Student: The target is an ACT domain-containing protein from Streptomyces: MDHYIVSADLVPGNRSTSLRIMATLHSRNADIHEVSFRRRPAGTSVFSAVVCADPERLDHLVAALGRLVHVTGVTARRTPQVLRQP

The starting nanobody, numbered sequentially, is: QVQLQESGGGLVQPGGSLRLSCAASGFTSSIQVERWYRQAPGEEREFVAFIYIRLGVTNYADSVKGRFTISRDNGKNTLYLQMNSLKPEDTAVYFCVARTATGRESWGQGTQVTVSS

Computed backbone of the complex, before any changes:
């Protein structure tokens, strides 16, 4: 299993989509190590999660997130394992 | 670097159909997501649809869901937007956009779609 950053772009001004993303991650038992939410100056938002998964499970997460209402994009990339933060 | 070229725009009557194409060239293997955006005169750009290329996962803006279909021919590196049941409100310049895993985006020059009787 490897660590991945999964990022979902969101329509501006929609607050409920972050809740749906967390619910989706929870319902699929994602092994979440980090979560971040960033609001960009243009009003768009990015929800990111660092997850530990195998490729098949990652694919299922990406597919589920990409089908959520008001999600305008999903990307995924491998990242070094994050064990602690300074 | 990725370059994008849209085509297929034109004038169509309300209720009509049109298919847009976006040909990608350059370092296309780095692209994870492709999108369509549109911009009407005097308005900000509006998200229309995206596709996550590897899995074929798609999503749409509420205003076009059920009428528009995004698809991709991976062998030709060509993105499509099939637009059915067109309305005057769909009149805009349509842009395709490609995004890599690191977040780099490339935009096409746009193609005009006009829905008018």
């Amino acid at each position: 299993m490897d660590h991945y950053i999964v990022s979902a772009d969101l329509v501006p001004g929609n607050r409920s989509t972050s809740l749906r993303i967390m619910a989706t991650l929870h319902s699929r038992n994602a092994d979440i190590h980090e979560v971040s939410f960033r609001r960009r100056p243009a009003g768009t938002s990015v929800f990111s999660a660092v997850v530990c998964a195998d490729p098949e499970r990652l694919d299922h997460l990406v597919a589920a997130l990409g089908r959520l209402v008001h999600v305008t994009g999903v990307t995924a990339r491998r990242t070094p394992q994050v064990l602690r933060q300074p | 670097q990725v370059q994008l070229q849209e085509s297929g725009g034109g004038l169509v009557q309300p209720g009509g159909s049109l298919r847009l194409s976006c040909a990608a060239s350059g370092f296309t293997s780095s692209i994870q997501v492709e999108r369509w955006y549109r911009q009407a005169p005097g308005e900000e750009r509006e998200f229309v649809a995206f596709i996550y290329i590897r899995l074929g996962v798609t999503n749409y803006a509420d205003s076009v869901k059920g009428r528009f279909t995004i698809s991709r021919d991976n062998g030709k590196n060509t993105l499509y937007l099939q637009m059915n049941s067109l309305k005057p409100e769909d009149t805009a310049v349509y842009f395709c956009v490609a995004r890599t895993a690191t977040g780099r985006e490339s935009w096409g020059q746009g193609t005009q779609v006009t829905v008018s009787s």

Structures and binding changes here are all computed predictions, not measurements.

The binder's Phe50 rests against target Gly66, Val71, Thr72 and Gly73. True or false: p.Phe50Tyr strengthens predicted binding.

Tutor: True, predicted binding improves greatly. Tyr50 keeps most of that packing and hydrogen-bonds to the target's Gly66 backbone, so its hydroxyl probably anchors the ring. This becomes the best design so far.

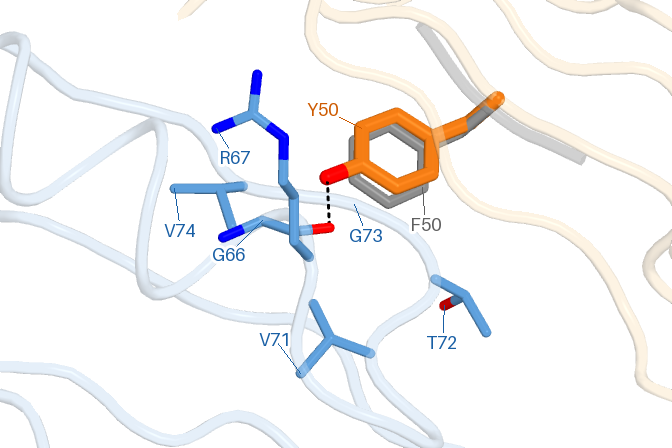
The p.Phe50Tyr edit, old side chain gray and new orange, with target residues including Gly66 and Thr72 in blue. Only one of the repeated predictions is pictured each time, with dashes for its possible hydrogen bonds; some don't hold up in repeat predictions, and the text doesn't count them.

Student: Give a verdict on p.Tyr50His, replacing that partner of target Gly66: is predicted binding tighter, looser or the same?

Tutor: Much looser, as modelled, so Tyr50 stays. No reliable binding arrangement emerges; histidine may be too short to supply both the packing and the bond.

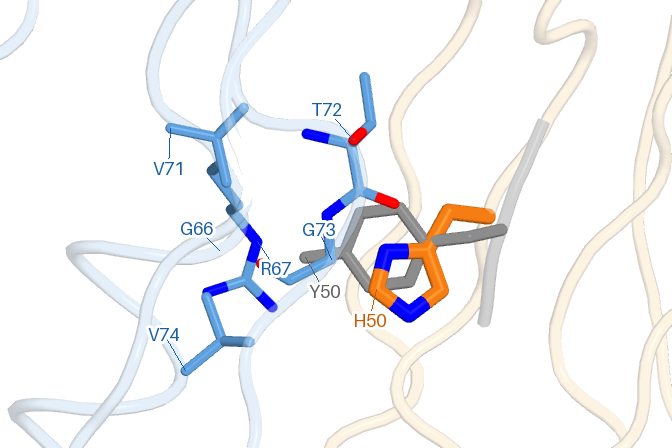
The p.Tyr50His variant laid onto the earlier pose, near target Gly66 and Thr72.

Student: Binder Asn59 hydrogen-bonds to the target backbone at Leu68 and Val71. Is p.Asn59Gly expected to bind less well than the best design so far?

Tutor: Yes, far weaker binding is predicted. The binder's placement becomes uncertain, plausibly because glycine has no side chain to make those bonds.

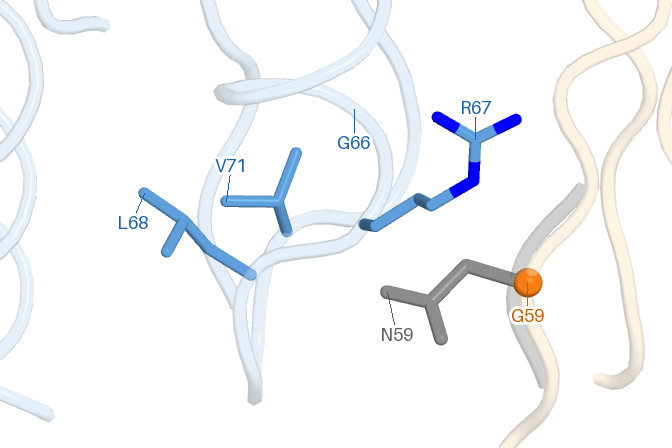
The p.Asn59Gly variant laid onto the earlier pose, near target Leu68 and Val71.

Student: Binder Glu34 has no consistent target contact. True or false: p.Glu34Met strengthens modelled binding.

Tutor: False; predicted binding gets much weaker. Methionine also finds no steady partner. Binder Arg99 now lies near the target's similarly charged Arg40, but the contacts don't really explain the loss.

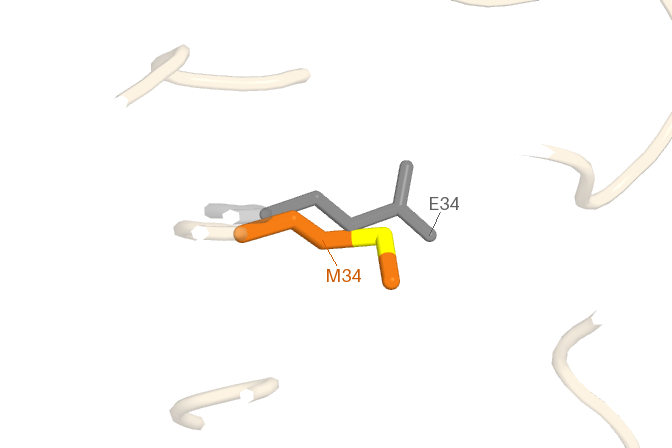
The p.Glu34Met edit, with no target residue close enough to draw.

Student: Binder Gln32 leans on target Thr75 and hydrogen-bonds to the Ala76 backbone. Your verdict on p.Gln32His?

Tutor: Far looser in the prediction, with no dependable pose. A rigid ring perhaps cannot reach the backbone as flexible glutamine does.

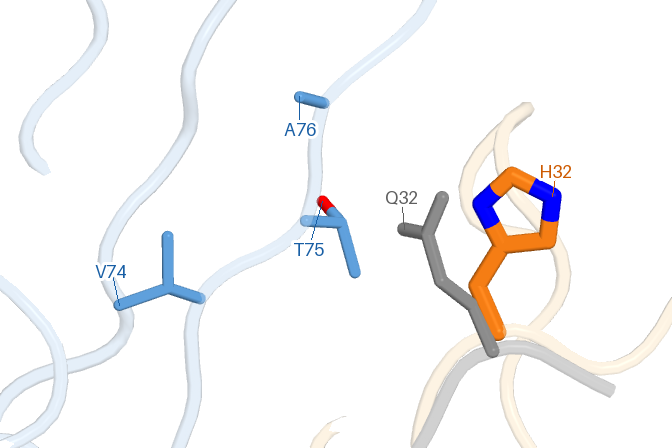
The p.Gln32His edit beside target Thr75 and Ala76.

Student: Binder Ala101 only grazes target Thr75, Ala76 and Arg77. Is weaker binding predicted for p.Ala101Thr?

Tutor: Yes, weaker binding is expected. Threonine brushes just Arg77, although binder Val33 and Arg99 gain packing against Thr75. A branched side chain may fit poorly here.

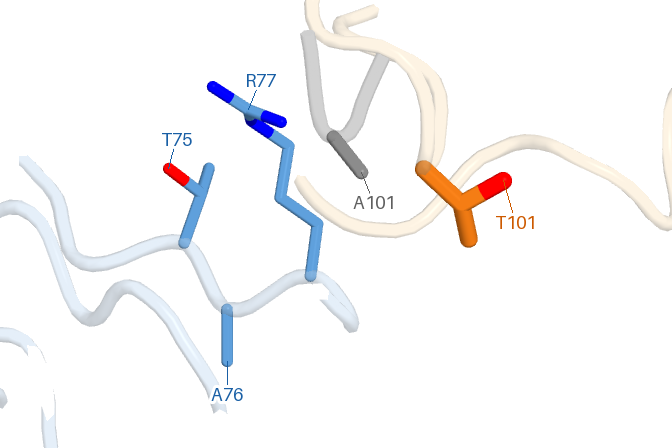
The p.Ala101Thr edit beside target Thr75, Ala76 and Arg77.

Student: Binder Val33 skims target Val74 and Thr75, while binder Arg99 forms a salt bridge with target Asp9. True or false: p.Val33Asn with p.Arg99Gln strengthens predicted binding.

Tutor: True, modelled binding improves, and both edits carry forward. Asn33 hydrogen-bonds to the Val74 backbone; Gln99 hydrogen-bonds to Asp9 and lies against Thr75. These gains apparently outweigh binder Gln32 losing its Thr75 packing and binder Glu105 nearing the negative Asp9. Neither edit can be credited alone.

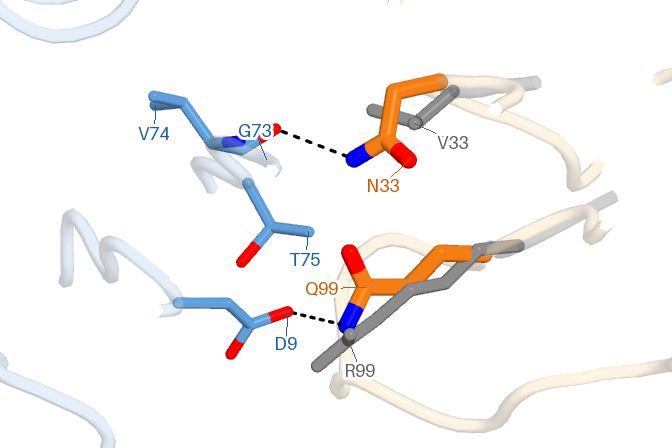
The p.Val33Asn and p.Arg99Gln edits with target Asp9, Val74 and Thr75.

Student: Binder Ala101 now sits against target Arg77. Is the prediction tighter, looser or the same with p.Ala101Leu?

Tutor: Looser, by prediction. Leucine still meets Arg77, and binder Gln32 regains its packing on target Thr75, so the contacts offer no clear cause. As with threonine, bulk may be unwelcome.

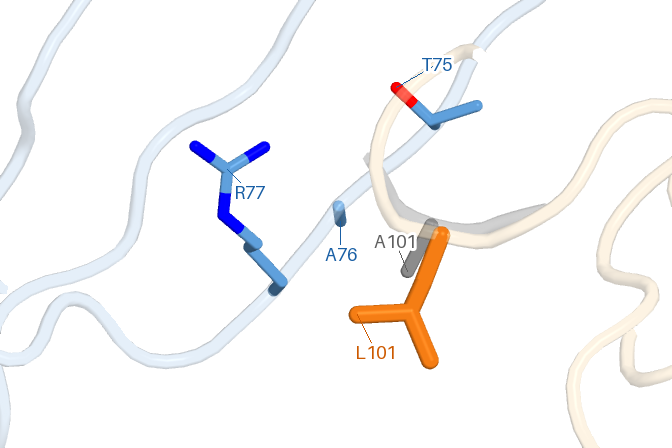
The p.Ala101Leu edit beside target Thr75 and Arg77.

Student: Binder Arg35 forms a salt bridge with target Asp9, touches target Thr72 and hydrogen-bonds to its backbone. Would p.Arg35Tyr be expected to bind less well?

Tutor: Yes, much weaker binding is predicted. Tyrosine trades those contacts for packing against target Gly73. Binder Gln99 loses its Asp9 bond, and binder Tyr52 and Leu55 lose some packing. Leaving Asp9 without a positive partner is probably costly.

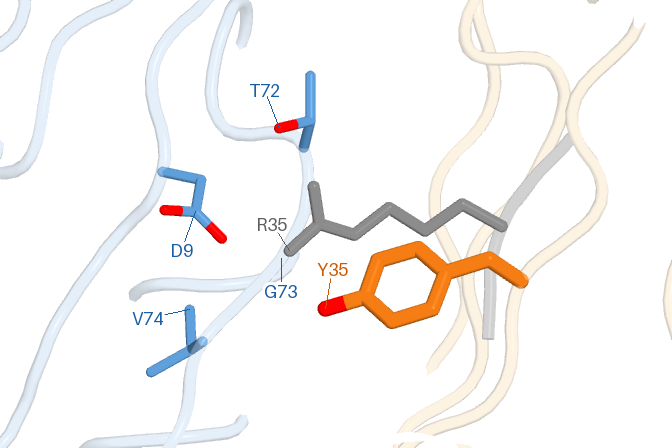
The p.Arg35Tyr edit with target Asp9, Thr72 and Gly73.

Student: Binder Leu55 nestles against target Asp59 and Val62. True or false: p.Leu55Glu strengthens predicted binding.

Tutor: False; computed binding weakens sharply. Glutamate loses the hydrophobic Val62 contact and presses a negative charge against Asp59, which likely repels it.

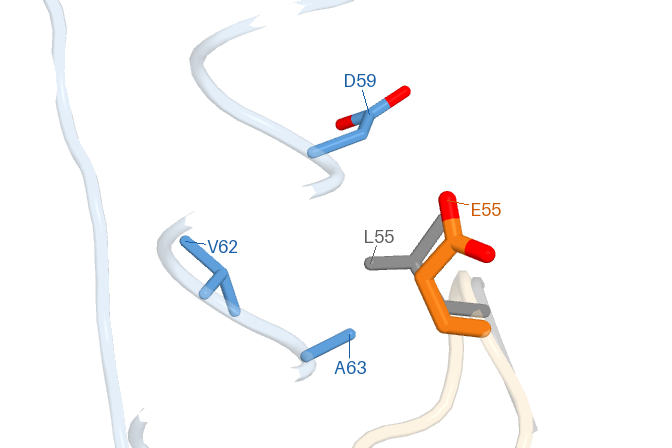
The p.Leu55Glu edit beside target Asp59 and Val62.

Student: Binder Asn33 bonds to the target's Val74 backbone. What is the verdict on p.Asn33Tyr?

Tutor: Much looser, as modelled, and the complex cannot be placed with confidence. Tyrosine is probably too large to reproduce asparagine's close approach to the strand.

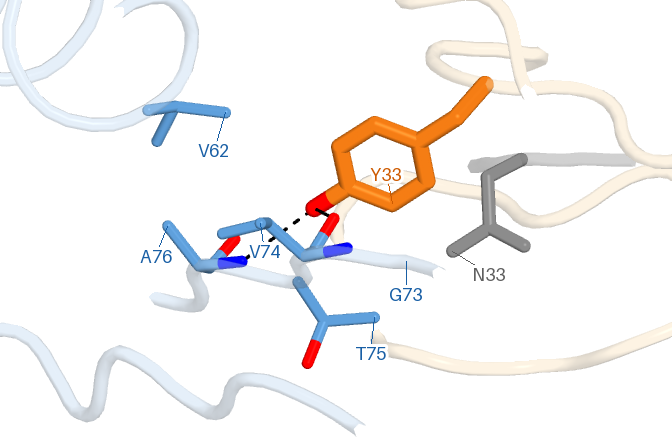
The p.Asn33Tyr edit near target Val74 and Thr75.

Student: Is weaker binding expected from p.Arg35Leu, replacing the arginine that engages target Asp9 and Thr72?

Tutor: Yes, far weaker binding is predicted, without a trustworthy pose. Leucine's side chain offers neither charge nor hydrogen bonds, which presumably matter here.

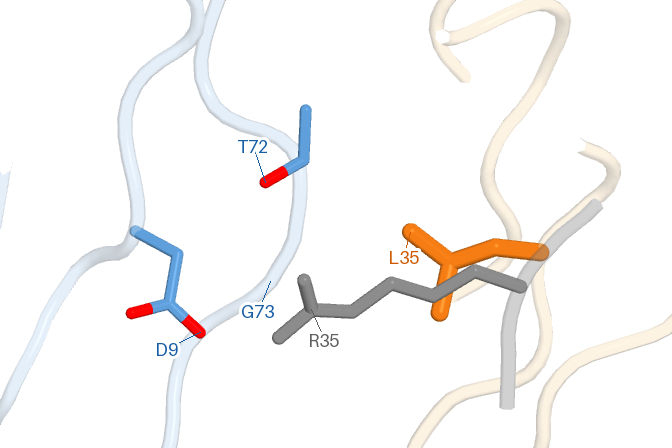
The p.Arg35Leu edit near target Asp9 and Thr72.

Student: True or false: p.Arg35Lys, replacing that same partner of Asp9 and Thr72, strengthens computed binding.

Tutor: True, predicted binding improves, making this the best design so far. Lysine keeps the salt bridge and backbone bond, though its Thr72 packing goes, as does a bond from binder Asn59 to target Gly66. The slimmer cation may fit more easily, but the contacts don't establish why it wins.

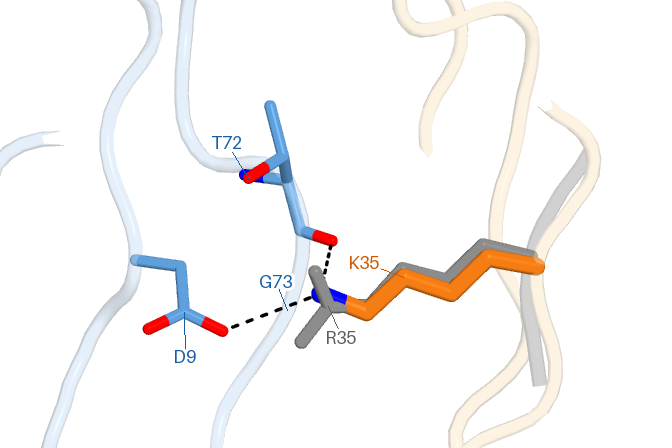
The p.Arg35Lys edit near target Asp9 and Thr72.

Student: Binder Tyr50 bonds to target Gly66, and binder Val57 touches target Ala63 and Gly66. Is modelled binding tighter, looser or the same with p.Tyr50Phe plus p.Val57Asp?

Tutor: Far looser in the prediction. Asp57 gains a salt bridge to target Arg67 and Phe50 packs more broadly, but the Gly66 bond disappears, and binder Ala101 and Thr102 leave target Arg77. The missing hydroxyl probably contributes, given the earlier comparison at position 50; aspartate's share is unclear.

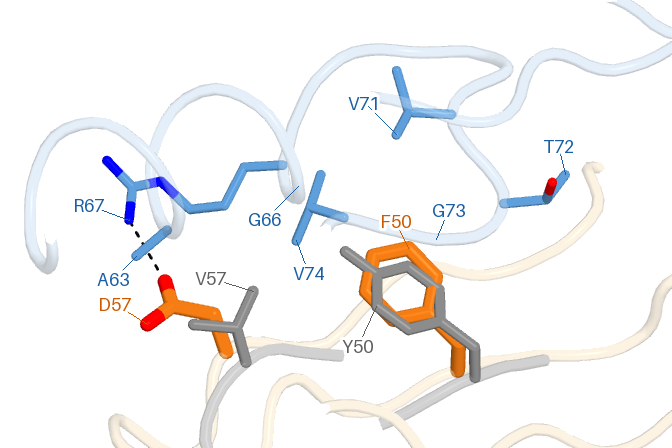
The p.Tyr50Phe and p.Val57Asp edits with target Ala63, Gly66 and Arg67.

Student: Binder Thr58 hardly reaches target Gly66 and Arg67. Is p.Thr58Tyr predicted to bind less well than the best design so far?

Tutor: No, comparable binding is expected, and Thr58 stays. Tyrosine is equally peripheral, which may explain the tolerance. Binder Ala101 swaps its packing on target Arg77 for a backbone hydrogen bond.

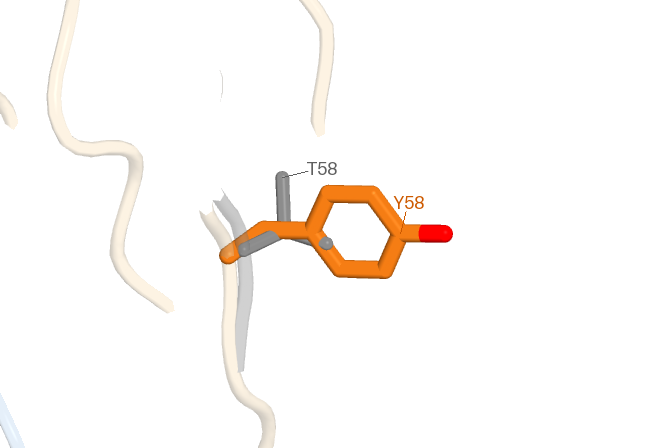
The p.Thr58Tyr edit, with no target residue close enough to draw.

Student: Binder Leu55 contacts target Asp59 and Val62, and binder Val57 contacts target Ala63 and Gly66. True or false: p.Leu55Lys with p.Val57Asp strengthens predicted binding.

Tutor: False; modelled binding gets weaker. Asp57 again pairs with target Arg67, but Lys55 touches only Asp59, without a salt bridge, and binder Tyr50 loses its Gly66 bond. Charges may suit this helix less than hydrophobic packing does, though the two effects cannot be separated.

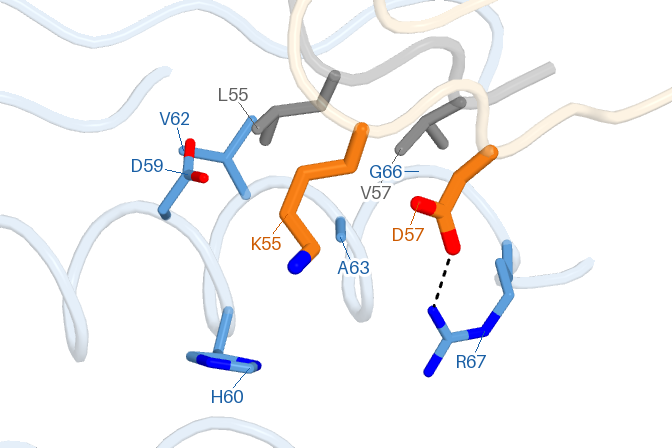
The p.Leu55Lys and p.Val57Asp edits with target Asp59, Val62 and Arg67.

Student: Binder Tyr50 bonds to target Gly66 and covers Thr72 and Gly73. Your verdict on p.Tyr50Arg?

Tutor: Much looser, as computed, with no settled pose. Arginine can donate hydrogen bonds, but probably cannot replace the aromatic ring's fit against these glycines.

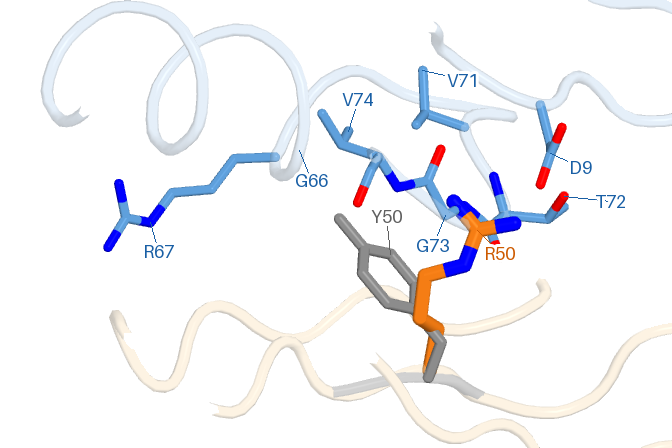
The p.Tyr50Arg variant laid onto the earlier pose, near target Gly66 and Gly73.

Student: Binder Ala101 touches target Arg77, and its backbone hydrogen-bonds to target Thr75. Is weaker binding predicted for p.Ala101Ser?

Tutor: No, similar binding is expected, and Ala101 stays. Serine loses the Arg77 packing but keeps the backbone bond, suggesting that staying small is enough.

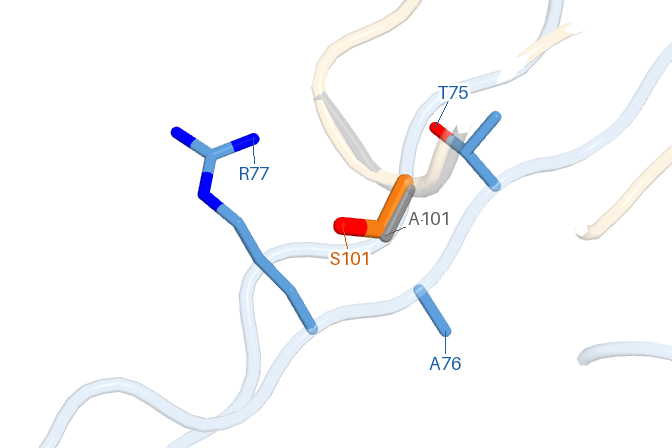
The p.Ala101Ser edit beside target Thr75 and Arg77.

Student: Which design is best overall?

Tutor: The one carrying p.Val33Asn, p.Arg35Lys, p.Phe50Tyr and p.Arg99Gln. It has a confidently modelled interface and is predicted to bind far better than the start: QVQLQESGGGLVQPGGSLRLSCAASGFTSSIQNEKWYRQAPGEEREFVAYIYIRLGVTNYADSVKGRFTISRDNGKNTLYLQMNSLKPEDTAVYFCVAQTATGRESWGQGTQVTVSS

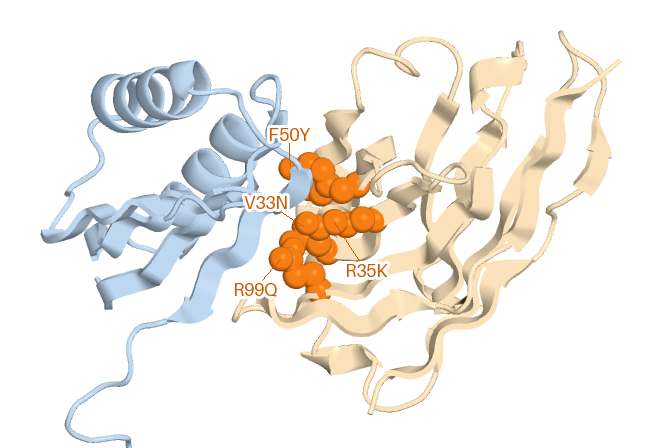
The final complex, target pale blue and binder pale orange, with side chains that differ from the start as orange spheres.

Student: What does this target want from a binder?

Tutor: The predictions favor side chains that hydrogen-bond to its backbone: binder Tyr50 to Gly66, Asn59 to Leu68 and Val71, Asn33 to Val74, and Gln32 to Ala76. They favor a positive charge at binder position 35, lysine over arginine, linking target Asp9 and Thr72. Binder Gln99 also engages Asp9, though its separate value is unknown. Along the target's helix, they favor keeping the binder's hydrophobic Leu55 and Val57, and at binder position 101, a small alanine or serine.

They argue against reshaping those backbone partners, removing the charge at 35, placing an acid beside target Asp59, or giving up packing and backbone bonds for a new salt bridge. They also caution against assuming that residues with little contact are free to change: binder position 58 tolerates tyrosine, but Glu34 does not tolerate replacement by methionine.